Biochemist: The target is ferredoxin:thioredoxin reductase, with this sequence: MDMETREGMKKYLKQVAEKNSWIIIRDQQTFDDLLDGLVDNKKSYGYQSCPCRLASGKRDLDRDLICPCDYAPPDIEEFDACYCNLFLSSSFYDRNLDFIVVPERRSVKIENAAIEYLDNEKNMK

The starting minibinder is: QSLRAQLMDVLRRFREAAETDEPLHMSQNSFMMKAHHVRTDEEIKALIEETKTFMRSQGIDPN

A model of the two together, with the target as the first chain:
Amino acid sequence: MDMETREGMKKYLKQVAEKNSWIIIRDQQTFDDLLDGLVDNKKSYGYQSCPCRLASGKRDLDRDLICPCDYAPPDIEEFDACYCNLFLSSSFYDRNLDFIVVPERRSVKIENAAIEYLDNEKNMK
Amino acid sequence: QSLRAQLMDVLRRFREAAETDEPLHMSQNSFMMKAHHVRTDEEIKALIEETKTFMRSQGIDPN
């Protein structure tokens, strides 16, 4: 599947949800925005970095953000949704849940490393 | 503090201010996605000001 296309990325996300017993957000506008962000990141970086967080463009620094991110399983278990609300617990709609505010589980230290990398890369140009 | 760090501070403040307001969270997501595409100092400064202008229009103090 070609994840630099909307159809390829959508197929991948459905496979991820199936493997983890998660469901995908049904709100079409939210899904389309997140899908486009993932496709854009795949095109820009070579991997589907989380569209709701800053990507450094260095795979080693962004590894925890490659969708499904490292934080999605514990966030979905605790809050019924991942940070972007892309992936949801299987009972999300059956329990009449809606929008969920998921706190940031990613450490500030890791985010700061990404910022420092980008600042240093810019200065070297 | 670098311009990119300033942008991230503004975006973090925006997300905190959105609290449980879903439309504000979706707007913040859109600005974060724009941050993936800004490369030059001029582009980063423009996005900072665009983000702050939007926040003010929503009654959010960007400072």

Structural biologist: All the structures are computed models of the complex, and the binding outcomes are predicted from them, not measured.

Biochemist: The first trial is S2D in the binder. Does binding go down?

Structural biologist: No, it is predicted to stay about level. Binder Ser2, in a loop, hydrogen-bonds to target Asp119. In a shifted pose, Asp2 makes a backbone hydrogen bond to that residue and also touches target Leu118 and Lys122. The starting design remains the parent sequence, the best so far, on which each trial builds.

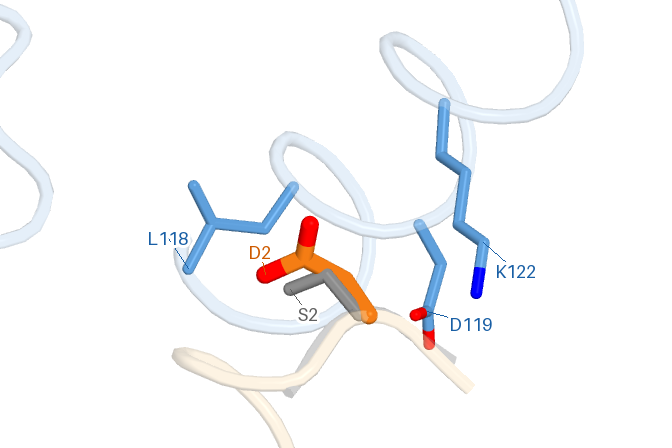
S2D, with the old binder overlaid on the new pose: old side chain gray, new one orange, and target Leu118, Asp119 and Lys122 blue. Here and below, any dashes link polar atoms that lie close in one sampled model; only those that persist from model to model count as bonds in the text.

Biochemist: Quick check on S2F: gain, loss, or wash?

Structural biologist: A predicted loss, so Ser2 stays. Phenylalanine rests against target Asp119 but has no hydroxyl to hydrogen-bond with it. A large nonpolar ring probably makes a poor neighbor for that carboxylate.

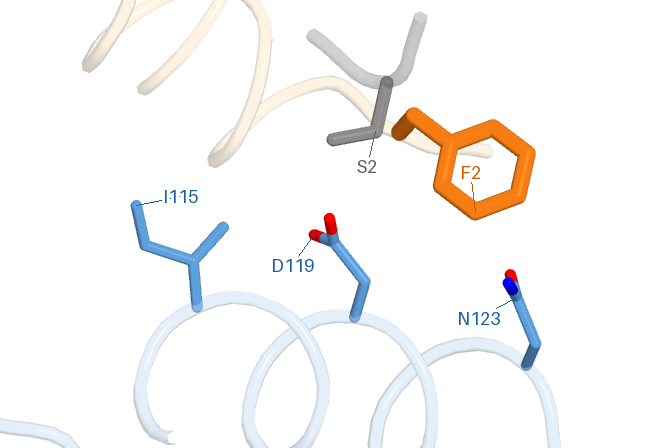
S2F beside target Ile115, Asp119 and Asn123.

Biochemist: For R15W with E22V, which way does binding move?

Structural biologist: Downward, by prediction, and neither change is kept. In the binder's first helix, Trp15 lies against target Tyr83 and Val101 but loses arginine's hydrogen bond to Tyr83. In its second helix, Val22 still touches target Phe99 and removes a negative charge near target Asp98. Either change could be responsible.

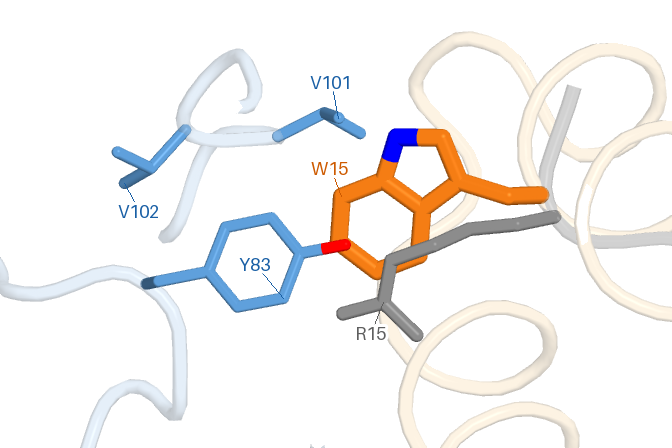
R15W with target Tyr83, Val101 and Val102.

Biochemist: After S27K, does binding drop?

Structural biologist: No, it is predicted to rise instead. Neither serine nor lysine at this second-helix position holds a steady contact with the target. Elsewhere, binder Arg12 gains a hydrogen bond to target Asn112, and binder Arg15 moves from target Tyr83 to Glu104, but the contacts offer no clear explanation. S27K joins the parent sequence.

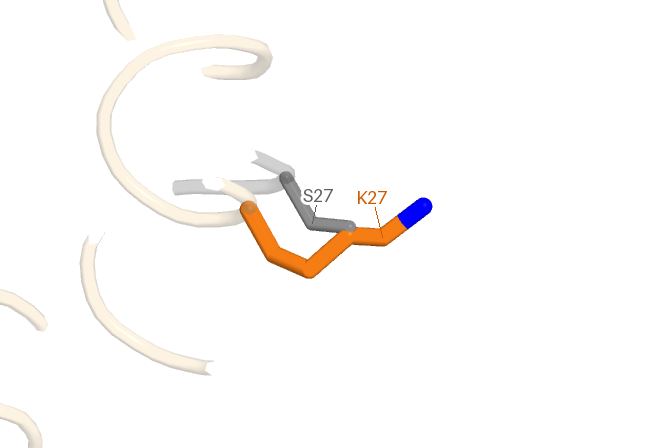
S27K, with no target residue near enough to draw.

Biochemist: S2E together with M8L: gain, loss, or wash?

Structural biologist: A large predicted loss, and both are dropped. In the parent sequence, Ser2 hydrogen-bonds to target Asp119, while first-helix Met8 nestles against target Leu54 and Ile115. The variant cannot be placed on the target with confidence, so its contacts are unknown and neither change can be singled out.

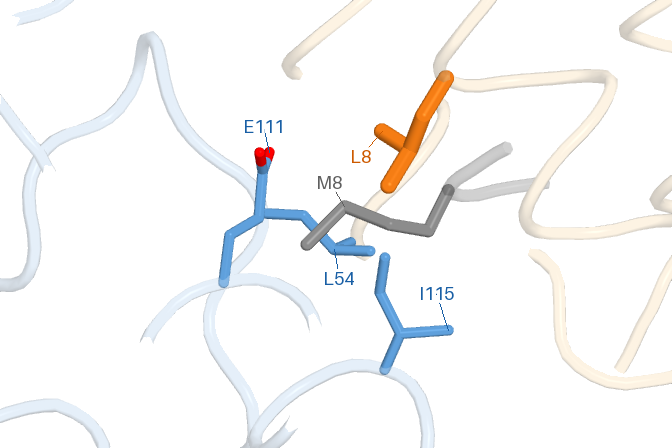
M8L with target Leu54, Glu111 and Ile115.

Biochemist: In which direction, if any, does E22Y take binding?

Structural biologist: Upward: predicted binding improves. Binder Glu22 already lies against target Phe99, Ile100 and Val101. Tyrosine keeps those neighbors and adds a hydrogen bond to target Asn85. An aromatic ring plausibly suits this hydrophobic loop better than a carboxylate does. E22Y is carried forward.

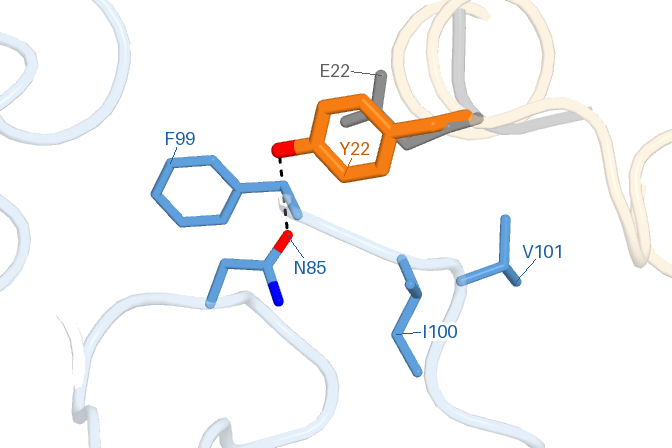
E22Y among target Asn85, Phe99, Ile100 and Val101.

Biochemist: Does binding fall with N29L and H36N together?

Structural biologist: No, it is expected to go up. On the binder's second helix, Leu29 keeps asparagine's contact with target Cys52 and also reaches Tyr83. Binder His36 hydrogen-bonds to target Tyr45 and the backbone of Pro51 and Arg53. Asn36 gives up the Tyr45 bond and some packing, but bonds to the backbone of target Pro51, Arg53 and Ala55.

Leucine may add nonpolar contact, and the compact amide may fit that loop well, but this trial cannot separate them. Both enter the parent sequence.

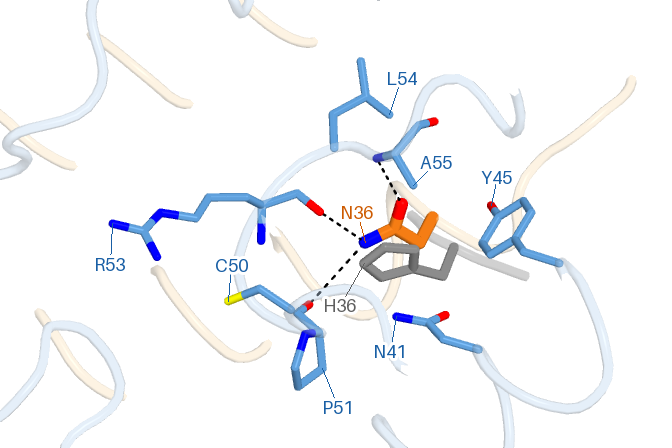
H36N with target Asn41, Tyr45, Pro51, Arg53 and Ala55.

Biochemist: Is R12M with Y22M a gain, a loss, or a wash?

Structural biologist: A loss in predicted binding. Binder Arg12, on the first helix, forms a salt bridge with target Glu111 and a hydrogen bond with Asn112, whereas Met12 merely rests against Glu111. Binder Met22 stays on the hydrophobic loop but loses the bond to target Asn85. Either could matter, and neither is kept.

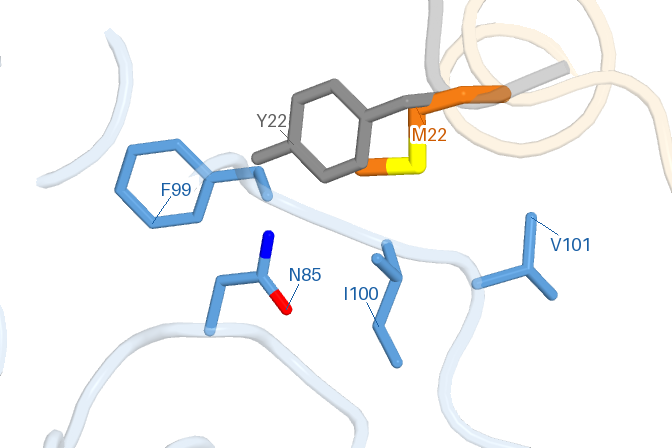
Y22M with target Asn85, Phe99, Ile100 and Val101.

Biochemist: Which way does E19D move binding?

Structural biologist: Neither way, by prediction. This binder loop residue only grazes target Val101 with either acidic side chain, so shortening it probably disturbs little. Glu19 stays.

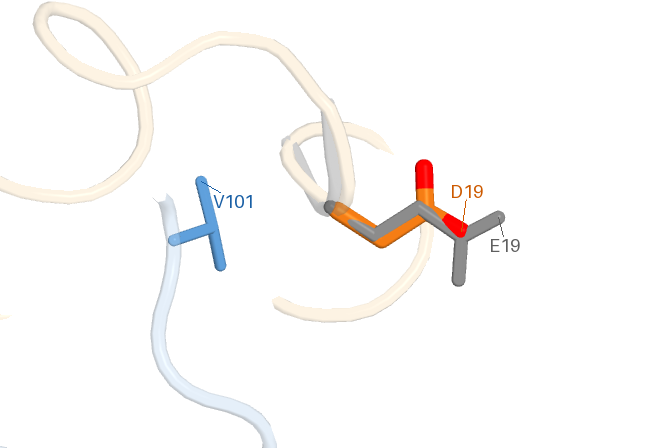
E19D near target Val101.

Biochemist: After A18I and H25W, does binding go down?

Structural biologist: Yes, predicted binding falls sharply. Binder position 18, on the first helix, hardly reaches target Val101 before or after. Second-helix His25 sits against target Tyr83 and Val101, and tryptophan extends to Cys84 and Asn85 as well, while binder Asn36 loses its bond to target Pro51. The added bulk may disturb the fit despite the extra contacts. Both changes are discarded.

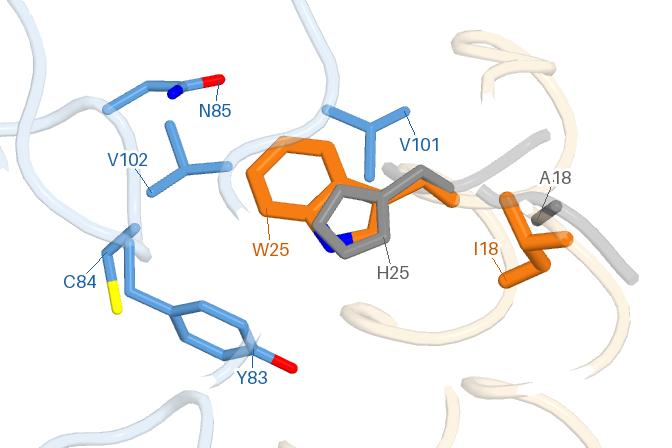
H25W and A18I with target Tyr83, Cys84, Asn85 and Val101.

Biochemist: And H25V alone: gain, loss, or wash?

Structural biologist: A large computed loss. Binder Val25 loses target Tyr83 and only brushes Val101. The hydrogen bonds from binder Arg12 to target Asn112 and from binder Tyr22 to target Asn85 also disappear. Histidine seems to have the size and shape this spot needs, and it stays.

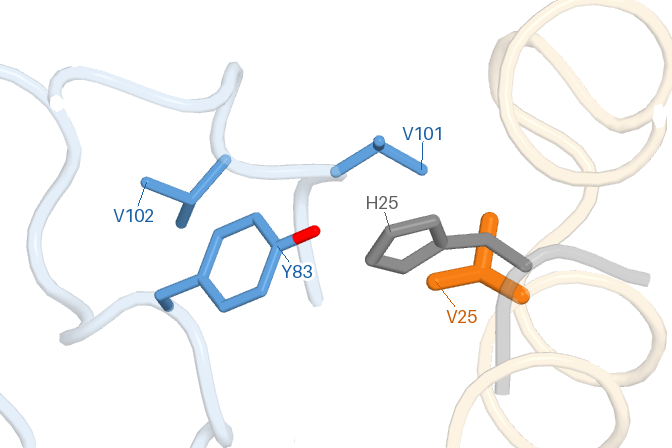
H25V with target Tyr83, Val101 and Val102.

Biochemist: What is the direction for R12V with R15K?

Structural biologist: Steeply downward in the predictions. Binder Val12 loses both the salt bridge to target Glu111 and the bond to Asn112. Binder Lys15 keeps arginine's contact with target Glu104 and adds salt bridges to Glu104 and Glu111, yet the pair still fares badly. Both trials that remove Arg12 lose ground, suggesting it matters, though neither isolates it. The parent sequence stands.

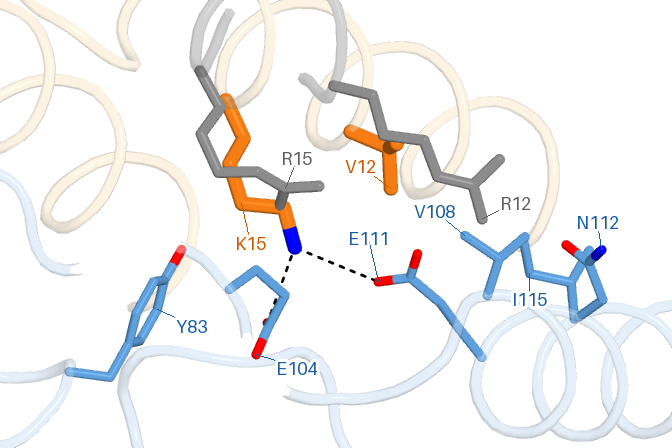
R15K and R12V with target Glu104, Glu111 and Asn112.

Biochemist: Does A5F lower binding?

Structural biologist: No, modelled binding stays about level. Binder Ala5, on the first helix, scarcely meets target Ile115, while phenylalanine lies against target Asn112, Ile115 and Glu116. That partly polar surface may offer a ring little reward. Ala5 is retained.

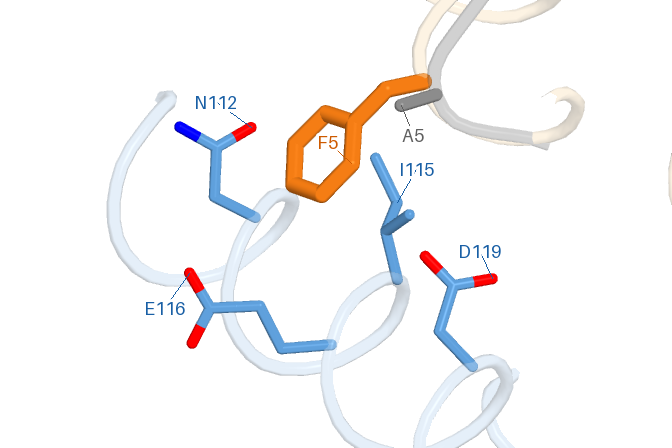
A5F with target Asn112, Ile115 and Glu116.

Biochemist: Quick check on S2T: gain, loss, or wash?

Structural biologist: A predicted wash. Threonine has a hydroxyl too and preserves the hydrogen bond to target Asp119, apparently doing the same job. The parent sequence keeps Ser2.

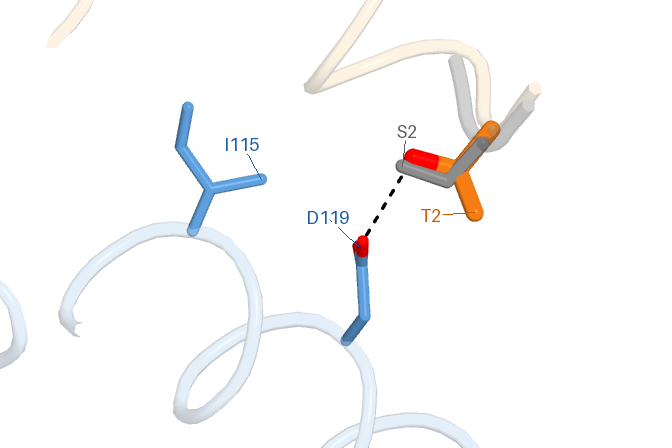
S2T beside target Ile115 and Asp119.

Biochemist: For E19Y, which way does binding go?

Structural biologist: No real shift is predicted. Even tyrosine only skims target Val101 from this binder loop, which suggests the position lies at the fringe of the interface. The change is not adopted.

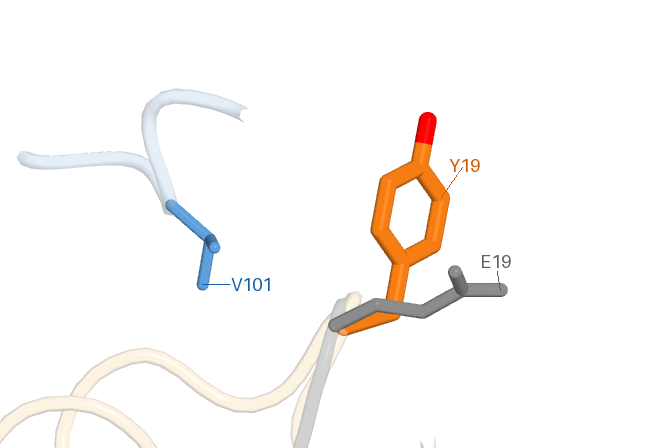
E19Y near target Val101.

Biochemist: With S2A and Y22G, does binding decline?

Structural biologist: Yes, it is predicted to decline. Binder Ala2 loses the hydrogen bond to target Asp119 and has no lasting contact. Binder Gly22 loses the bond to target Asn85 and makes only glancing contact with Phe99 and Val101. Glycine may also loosen the helix, but the two changes cannot be weighed separately. Neither is kept.

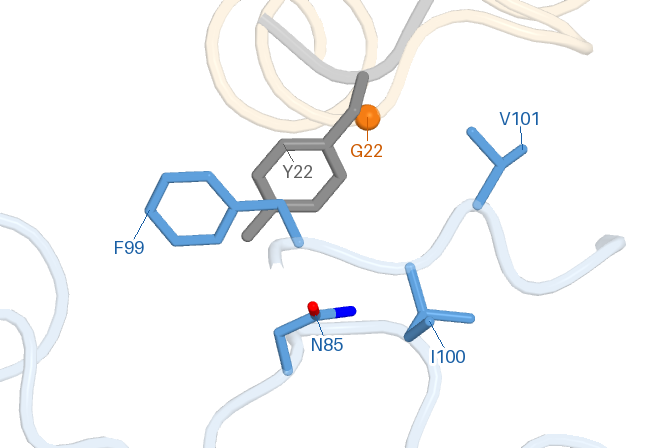
Y22G with target Asn85, Phe99, Ile100 and Val101.

Biochemist: R4L plus L29M: gain, loss, or wash?

Structural biologist: A wash, by prediction. On the binder's first helix, Arg4 touches target Leu118, and leucine adds Leu54 and Ile115. Binder Met29 keeps target Cys52 and Tyr83 and adds Cys84. Binder Asn36, however, loses its bond to target Pro51, which may offset the wider packing. The parent sequence is unchanged.

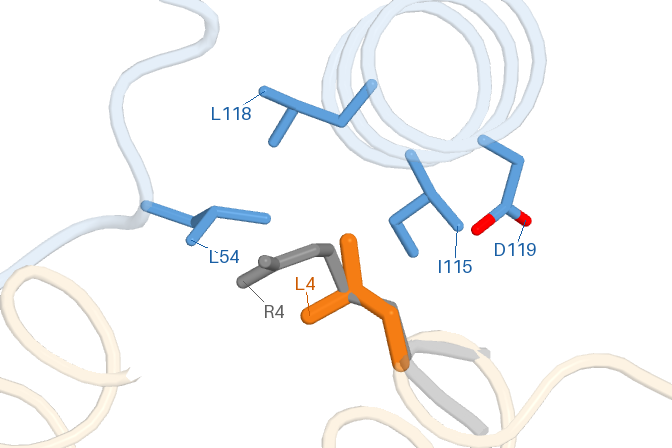
R4L with target Leu54, Ile115 and Leu118.

Biochemist: Which direction does Y22W take?

Structural biologist: Predicted binding holds about steady. Binder Trp22 covers target Phe99, Ile100 and Val101 without tyrosine's hydrogen bond to Asn85. This suggests that a large aromatic face matters more than that particular bond. Tyr22 stays.

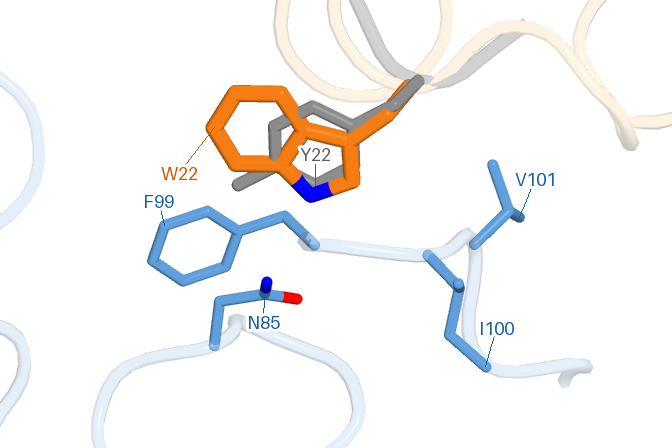
Y22W among target Asn85, Phe99, Ile100 and Val101.

Biochemist: After H37K, does binding go down?

Structural biologist: No, it is expected to remain about the same. Binder His37, on the second helix, lightly brushes target Asp40 and Asn41, whereas lysine forms a salt bridge with Asp40. Competition from water may leave that pairing little net benefit. The change is not carried forward.

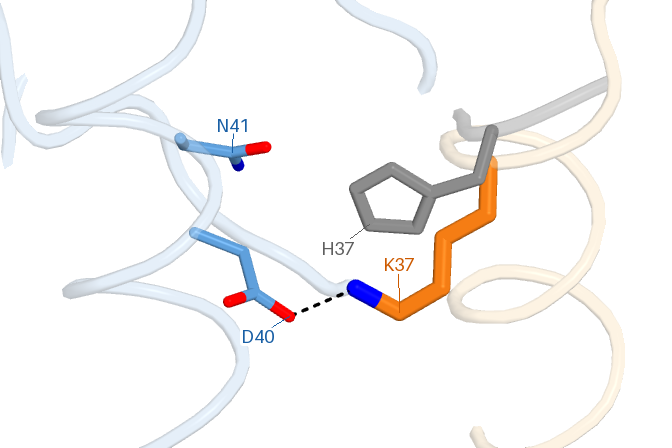
H37K with target Asp40 and Asn41.

Biochemist: Which design is best overall?

Structural biologist: The one carrying E22Y, S27K, N29L and H36N. Its predicted binding is far better than the starting design's, and its interface is modelled with confidence. Its sequence is: QSLRAQLMDVLRRFREAAETDYPLHMKQLSFMMKANHVRTDEEIKALIEETKTFMRSQGIDPN

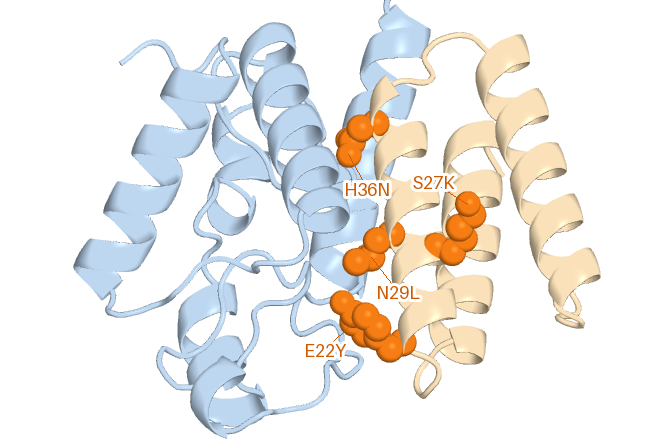
The final complex, with the target pale blue, the binder pale orange, and side chains that differ from the start as orange spheres.

Biochemist: So what does this target want from a binder?

Structural biologist: Along the binder's second helix, the predictions favor a large aromatic at 22 against target Phe99 and Ile100, and histidine at 25 against target Tyr83 and Val101. They also favor leucine at 29, beside target Cys52 and Tyr83, paired with asparagine at 36 to bond with the target's loop backbone. Lysine at 27 helps for reasons that remain unclear.

Toward the target's helix, they appear to favor binder Arg12 facing target Glu111 and Asn112, and a small polar residue at binder position 2 near target Asp119. Binder Met8, Met32 and Met33 supply nonpolar packing, and binder Asp41 pairs with target Lys122, though no trial isolates their roles.

The predictions argue against phenylalanine at binder position 2 and valine at 25. Less directly, the paired changes warn against removing Arg12, stripping the ring from 22, or adding bulk at 18 and 25 together. Extra contacts at 5 or 37 bring no predicted gain, so matching each side chain to its patch of the target seems to count for more than simply touching more of it.